# Side-chain swaps in a nanobody against RNA 2',3'-cyclic phosphodiesterase

The starting design is a 121-residue nanobody set against RNA 2',3'-cyclic phosphodiesterase from a Lachnospiraceae bacterium. All structures and outcomes here are computed, and none is measured. Numbering runs sequentially along each chain, without an antibody scheme.

Target sequence: MRLFIAIELIDRVKDELSMIQKRIKLQGMKGNFTVRENMHLTLAFIGEYSDPEQVSDVLNDVVYDPMKIALDGFGCFKDLYWIGIKEDKGLIENVKRIRKALSDNDIPFDRKKFVPHITLVRNMEYDKNLPSDCPFPAAMDVEYISLMRSDRGKSGMIYTPIAEYVI

Starting nanobody: QVQLVESGGGLVQAGGSLRLSCAASGFTSPPNNARWYRQAPGKEREWVAAINASSGATYYADSVKGRFTISRDNAKNTVYLQMNSLKPEDTAVYYCNVIARVTIIRQEQYWGQGTQVTVSA

Computed backbone of the complex, before any changes:
Amino acid sequence: MRLFIAIELIDRVKDELSMIQKRIKLQGMKGNFTVRENMHLTLAFIGEYSDPEQVSDVLNDVVYDPMKIALDGFGCFKDLYWIGIKEDKGLIENVKRIRKALSDNDIPFDRKKFVPHITLVRNMEYDKNLPSDCPFPAAMDVEYISLMRSDRGKSGMIYTPIAEYVI
Amino acid sequence: QVQLVESGGGLVQAGGSLRLSCAASGFTSPPNNARWYRQAPGKEREWVAAINASSGATYYADSVKGRFTISRDNAKNTVYLQMNSLKPEDTAVYYCNVIARVTIIRQEQYWGQGTQVTVSA
Repeated sequence: MRLFIAIELIDRVKDELSMIQKRIKLQGMKGNFTVRENMHLTLAFIGEYSDPEQVSDVLNDVVYDPMKIALDGFGCFKDLYWIGIKEDKGLIENVKRIRKALSDNDIPFDRKKFVPHITLVRNMEYDKNLPSDCPFPAAMDVEYISLMRSDRGKSGMIYTPIAEYVI
Repeated sequence: QVQLVESGGGLVQAGGSLRLSCAASGFTSPPNNARWYRQAPGKEREWVAAINASSGATYYADSVKGRFTISRDNAKNTVYLQMNSLKPEDTAVYYCNVIARVTIIRQEQYWGQGTQVTVSA
């Protein structure tokens, strides 16, 4: 089972992200645009793992600080265009606690530096400087985090929450 | 029949101390984490402190660090909030909150009725 830990986004945030996608399409950006239902903020990527119940038990025991998600800035990783998140002390602390809990229980995860972002386009093709604006900032208070399952569907990736943890 | 019953609130002068208690009963499984929140008149409810049921690790909001201490007595199934060096800004209704796992995939929150703390200048 392919697993990751994420914050699911409220409609107001997804509306803003959809507006950003429309603008960058009109500016000539091409690629695989993230469908609205798949927009999310990844906190930790586990990948293929055989025991989702162990992961759920580990996450159930973590104490989470309050977090706020506010869209801020943009960037890319090679051909992946994303919108950034304003630095939030609770978000940074909670990712550290999640990673420590996974590590203490020998659950493998992606150990790259945490760069909070929401992916809007994959396999990006764009021949100009990346758009520099986020003219309609949106924010949300986080009410829970989710353990997500990732599956390949007929029309692309399907992300299914399989457990939730109250903030 | 899950119940959380807070006690220990009252009127105290600035610089004084109070100890809040939250007695828990009716849970079918041990609570994972316990928290204290507070709500002043006209303001949103804010998180104050948390304690991990397994490890006993404690966490505090910046506004109360060094003044408040959360603790737990497992034998009594009770969570405490020791509040020292109280300020008028600490005046609020204080709520106990417990997060319990109700299924393998689902947590739920439980709240007490609250206890009033009033700190006079």

The binder's CDR1 and CDR2 lie against the target's helical Asp61 and the following loop at Val62 and Val63. CDR3 reaches the helix at target Asp57 and Asn60 and runs along the C-terminal strand, Ile162 to Val166. In the framework, binder Trp47 rests on target Pro66, and binder Asp62 forms a salt bridge with target Lys89. Each variant is built on and compared with the baseline, the best design so far.

## Along the helix and the terminal strand

Asn32→Leu replaces a CDR1 residue that only grazes target Asn60. The modelled interaction gets much weaker, and the swap is dropped. Leucine also just grazes Asn60, while binder Asn33 loses hold of target Val62 and Val63, and binder Arg101 loses its hydrogen bond to target Ser56. The cost may lie in these indirect changes.

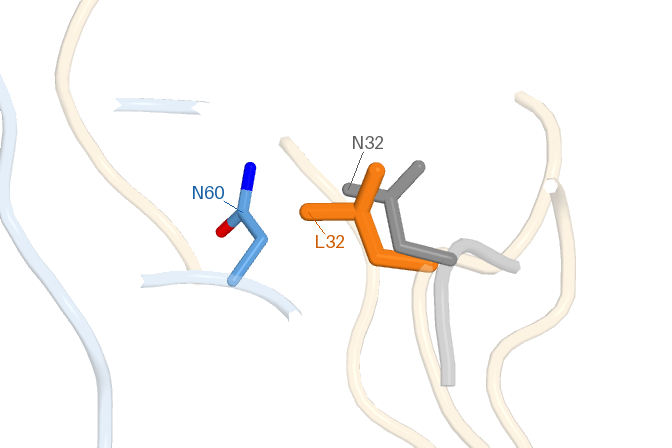
Asn32→Leu beside target Asn60, with the old binder overlaid on the new pose, the old side chain gray, the new one orange and the target blue. In every panel, a dashed line is a polar contact in that particular model; the description keeps to bonds found in a majority of the models.

Ile105→Ala shortens a CDR3 residue that packs against target Ile162 and Ala163 and shares a backbone hydrogen bond with Glu164. The swap is predicted to be beneficial and enters the baseline. Alanine gives up Ile162 but keeps the rest, suggesting that backbone pairing matters more here than side-chain bulk.

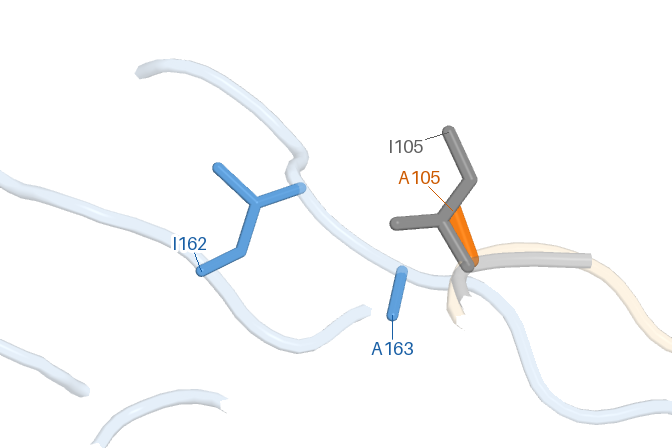
Ile105→Ala with target Ile162 and Ala163.

Arg101→Met alters a CDR3 residue that forms a salt bridge with target Asp57, hydrogen-bonds to Ser56 and leans on Asn60. By the model, this variant is far less likely to bind, so arginine stays. Methionine retains only the Asn60 packing, probably because an uncharged side chain cannot replace arginine's polar links.

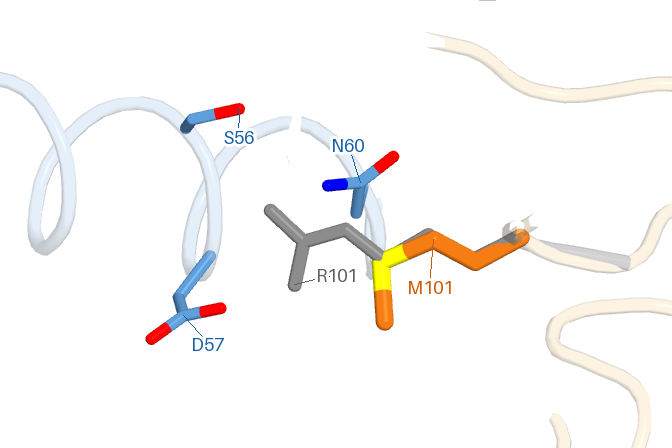
Arg101→Met with target Ser56, Asp57 and Asn60.

Asn52→Arg lengthens a CDR2 residue that hydrogen-bonds to the backbone of target Asp61 and packs on Val63. This is predicted to impair binding severely and is discarded. Arginine keeps both contacts and adds a salt bridge to Asp61, so the contacts do not explain the loss. Confining a large charged group here may cost more than the bridge repays.

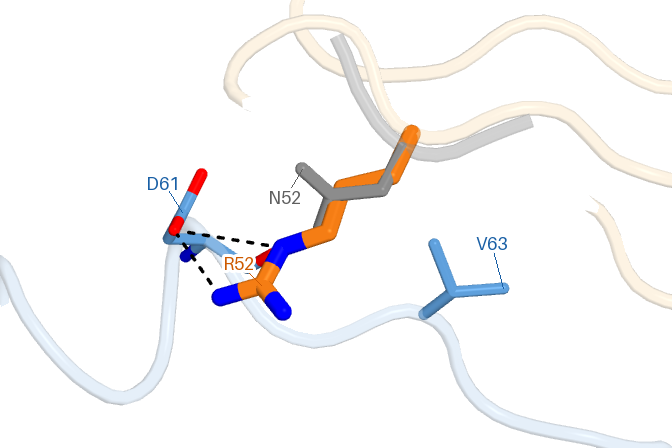
Asn52→Arg with target Asp61 and Val63.

Ala105→Pro returns to the residue that touches target Ala163 and pairs with the Glu164 backbone. The modelled interaction weakens sharply, and alanine remains. The backbone bond persists and binder Arg106 gains a salt bridge to Glu164, but the Ala163 packing goes, and CDR3 loses contacts with target Ser56 and Asp57. Proline's rigid ring may bend the loop unfavorably.

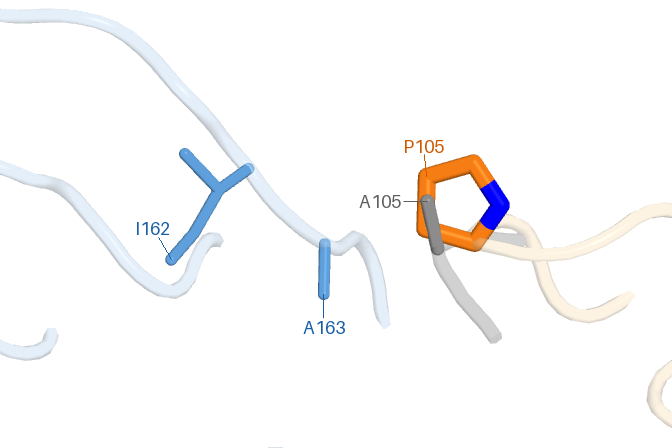
Ala105→Pro with target Ile162 and Ala163.

Arg35→Tyr comes with Gln107→Leu. In CDR1, Arg35 hydrogen-bonds to the backbone of target Ile167; in CDR3, Gln107 bonds to target Asn60 and the Val166 backbone and packs on Tyr165. The pair is predicted to be highly deleterious and is rejected. The model cannot place this binder with confidence. Lost polar anchoring is a plausible cause, though neither swap is isolated.

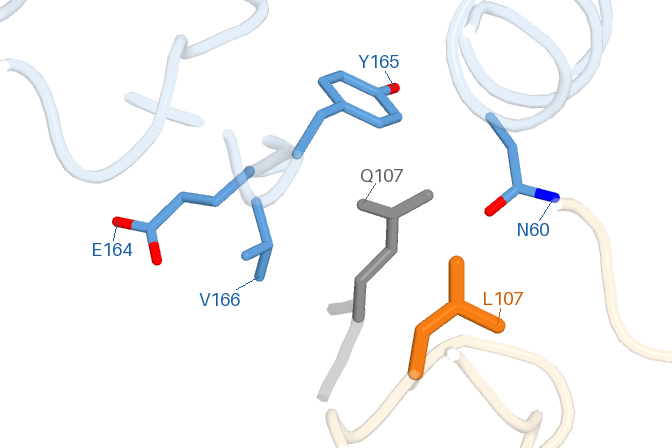
Gln107→Leu overlaid on the baseline pose, with target Asn60, Glu164, Tyr165 and Val166.

Asn52→Arg is next paired with Ile104→Arg. Binder Asn52 contacts target Asp61 and Val63, while Ile104 in CDR3 makes a backbone hydrogen bond to target Ser56. Predicted binding is greatly impaired, and neither swap is kept. Arg52 again bridges to Asp61, and Arg104 adds salt bridges to target Glu53 and Asp57. Since Arg52 alone is already costly in the model, the effect of Arg104 is unclear.

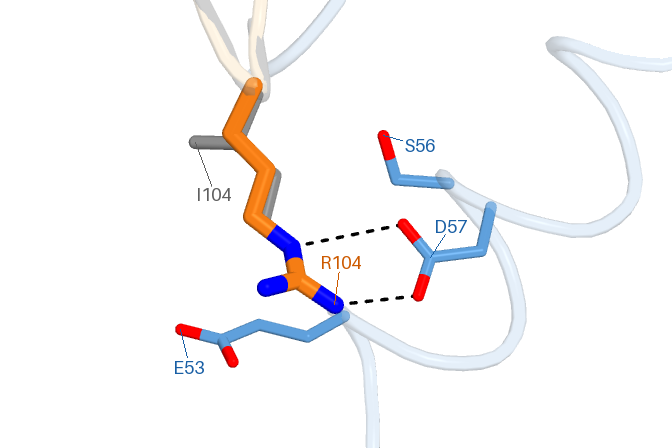
Ile104→Arg with target Glu53, Ser56 and Asp57.

Another variant combines Asn52→Arg, at the contact with target Asp61 and Val63, with Thr103→Ser, at a CDR3 position with no lasting target contact. It is much less likely to bind, by the model, and the baseline stands. Ser103 likewise stays clear of the target and Arg52 repeats its salt bridge, leaving arginine the likelier cause.

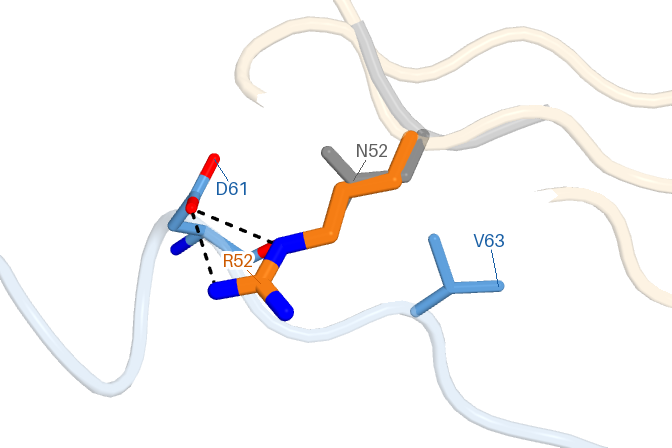
Asn52→Arg with target Asp61 and Val63.

## Around the Val63 loop and its flanks

Ile51→Phe enlarges a CDR2 residue that brushes target Val63. The swap is predicted to be strongly deleterious and is not retained. Phenylalanine makes no stable target contact, and binder Asn33 loses Val62 and Val63. The ring may disturb the nanobody's own packing and shift CDR1.

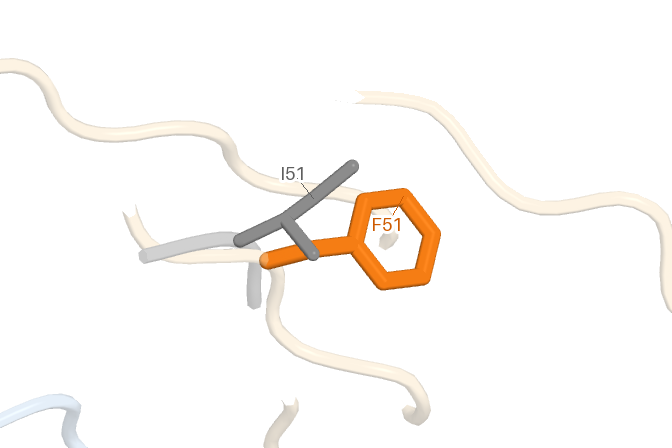
Ile51→Phe, with no target residue near enough to draw.

Asn33→Arg and Arg35→Pro both change CDR1. Asn33 bonds to the backbone of target Val62 and packs on Val63, and Arg35 bonds to the Ile167 backbone. The modelled interaction becomes far weaker, so both are set aside. Arg33 keeps the old contacts and also reaches target Tyr64 and Val166, but Pro35 has no steady partner. Losing the Ile167 bond or distorting the binder's backbone could be responsible, though Arg33 may contribute.

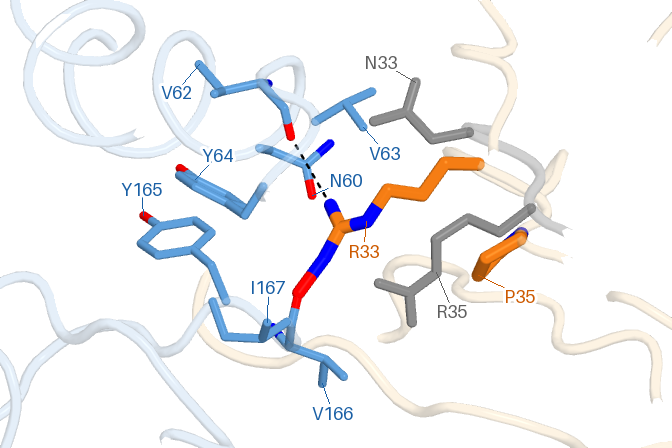
Asn33→Arg and Arg35→Pro with target Asn60, Val62 to Tyr64 and Tyr165 to Ile167.

Ile104→Leu reshapes the CDR3 residue whose backbone bonds to target Ser56. The swap is predicted to be neutral, and isoleucine stays. Leucine keeps the same bond, as expected for a contact made through the main chain.

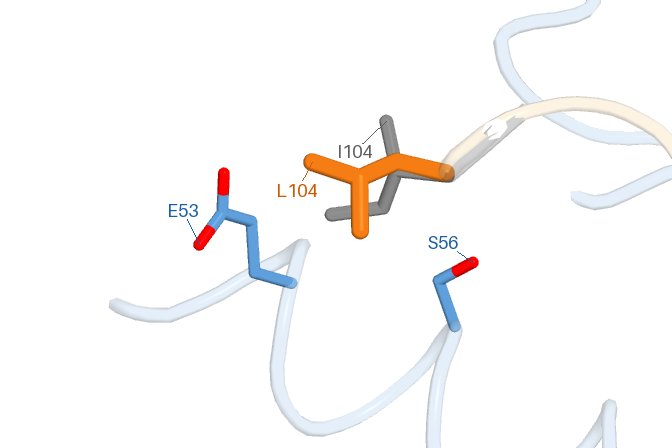
Ile104→Leu with target Glu53 and Ser56.

Asn52→Met accompanies Ala105→Ile. Binder Asn52 touches target Asp61 and Val63, and Ala105 lies along Ala163 and Glu164. The modelled interaction is about unchanged, and the baseline holds. The pose shifts: Met52 packs on Asp61 without a hydrogen bond, Ile105 regains target Ile162, and binder Asn33 moves its bond from Val62 to the Asn60 backbone. Gains and losses may cancel in this new arrangement.

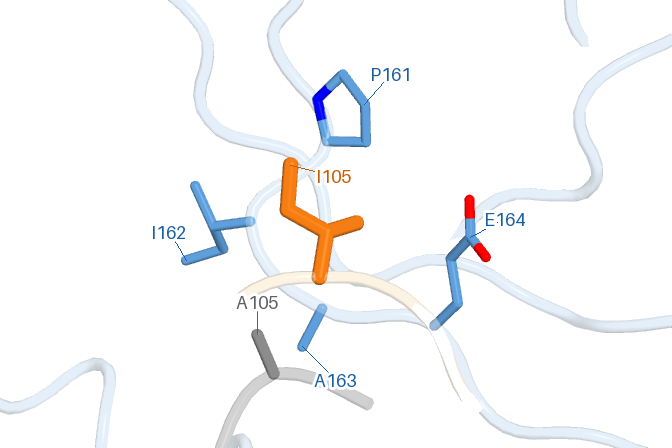
Ala105→Ile with target Pro161, Ile162, Ala163 and Glu164.

Tyr59→Ser removes a CDR2 ring that packs against target Val63 and Arg97. The swap is predicted to improve binding and joins the baseline. Serine hydrogen-bonds to target Asp65 and Arg97, although some contacts elsewhere lapse, including binder Ser54's bond to Asp61. A small hydroxyl side chain seems to suit this charged patch better than an aromatic ring.

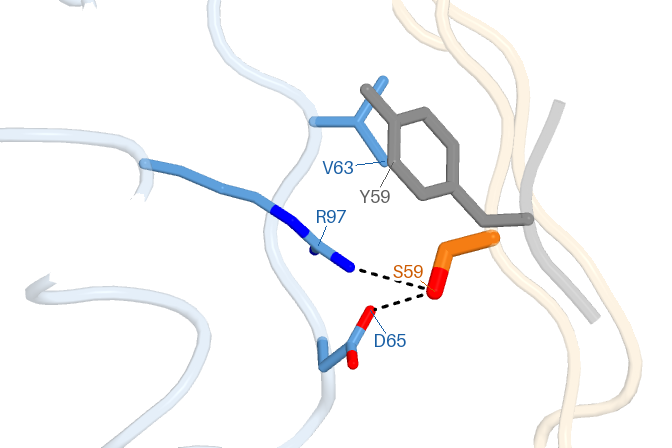
Tyr59→Ser with target Val63, Asp65 and Arg97.

Asn32→Leu now comes with Glu108→Arg in CDR3; neither old residue has a steady target contact in this baseline. The modelled interaction gets stronger, and both swaps are carried forward. Leu32 packs on target Asn60, and Arg108 just reaches Val166. Binder Ser54 and Ser55 gain bonds to Asp61 and binder Ala57 settles on Val63, while binder Arg101 and Ile104 release Ser56. The binder may be seating more closely on CDR2. Leu32 alone fared badly in the starting design, so the gain could reflect Arg108, the changed baseline or the combination.

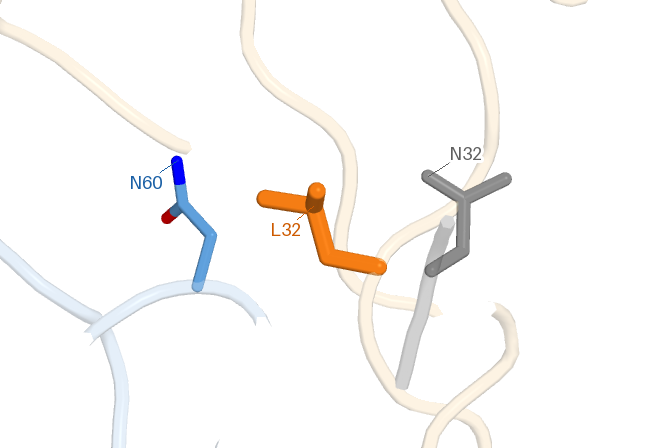
Asn32→Leu beside target Asn60.

Ala50→Tyr puts a ring at a CDR2 position that lightly touches target Val63. The model makes this variant far less likely to bind, and alanine is kept. No reliable pose emerges, perhaps because tyrosine has no room against the target's loop.

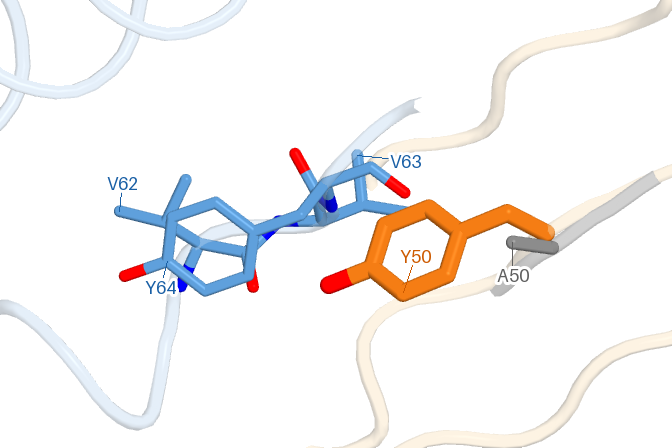
Ala50→Tyr overlaid on the baseline pose, with target Val62, Val63 and Tyr64.

Ala50→Leu is combined with Asn52→Lys. Binder Ala50 skims target Val63, and Asn52 now bonds to the Asn60 backbone and packs on Asp61. The pair is predicted to impair binding heavily and is left out. Again the placement is uncertain. Bulk at 50 and positive charge at 52 both echo earlier losses, so either could be responsible.

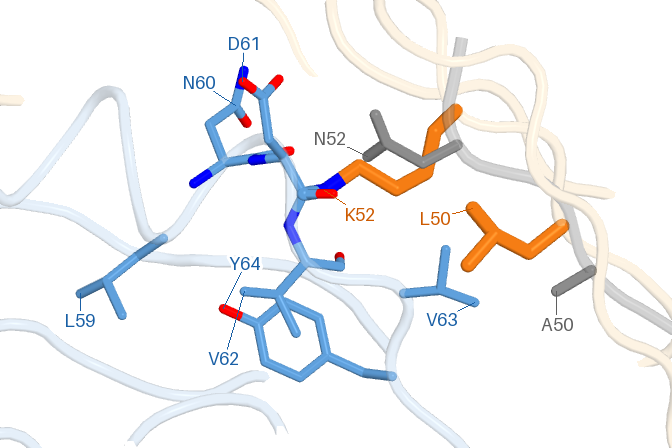
Ala50→Leu and Asn52→Lys with target Leu59 through Tyr64.

## What the target wants

The best design carries Asn32→Leu, Tyr59→Ser, Ile105→Ala and Glu108→Arg. Its predicted binding is far better than the start's, and its interface is modelled with confidence.

Final nanobody: QVQLVESGGGLVQAGGSLRLSCAASGFTSPPLNARWYRQAPGKEREWVAAINASSGATSYADSVKGRFTISRDNAKNTVYLQMNSLKPEDTAVYYCNVIARVTIARQRQYWGQGTQVTVSA

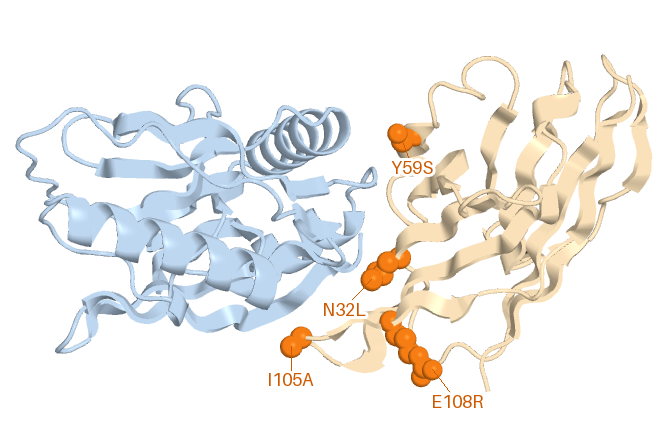
The final complex, with the target pale blue, the binder pale orange and side chains that differ from the start as orange spheres.

The predictions favor polar side chains that meet the target's exposed backbone: binder Asn33 at Val62, Arg35 at Ile167, Asn52 at Asn60 and Gln107 at Val166. Binder serines 54 and 55 serve target Asp61, and a serine at 59 suits target Asp65 and Arg97. Along the strand, alanine at binder 105 is enough for backbone pairing with Glu164. Packing comes from binder Trp47 on target Asp65 and Pro66, Ala57 on Val63, and Ile99 and Gln109 on Val166, while binder Asp62 keeps its bridge to Lys89.

Leu32 and Arg108 are supported only together. Arginine is preferred to methionine at binder 101, although its helix contacts fade in the final pose. The predictions argue against bulk at binder 50 and 51, long positive side chains at 52, proline at 105, and the tested pairs that remove Arg35. An added salt bridge does not by itself improve predicted binding to this surface.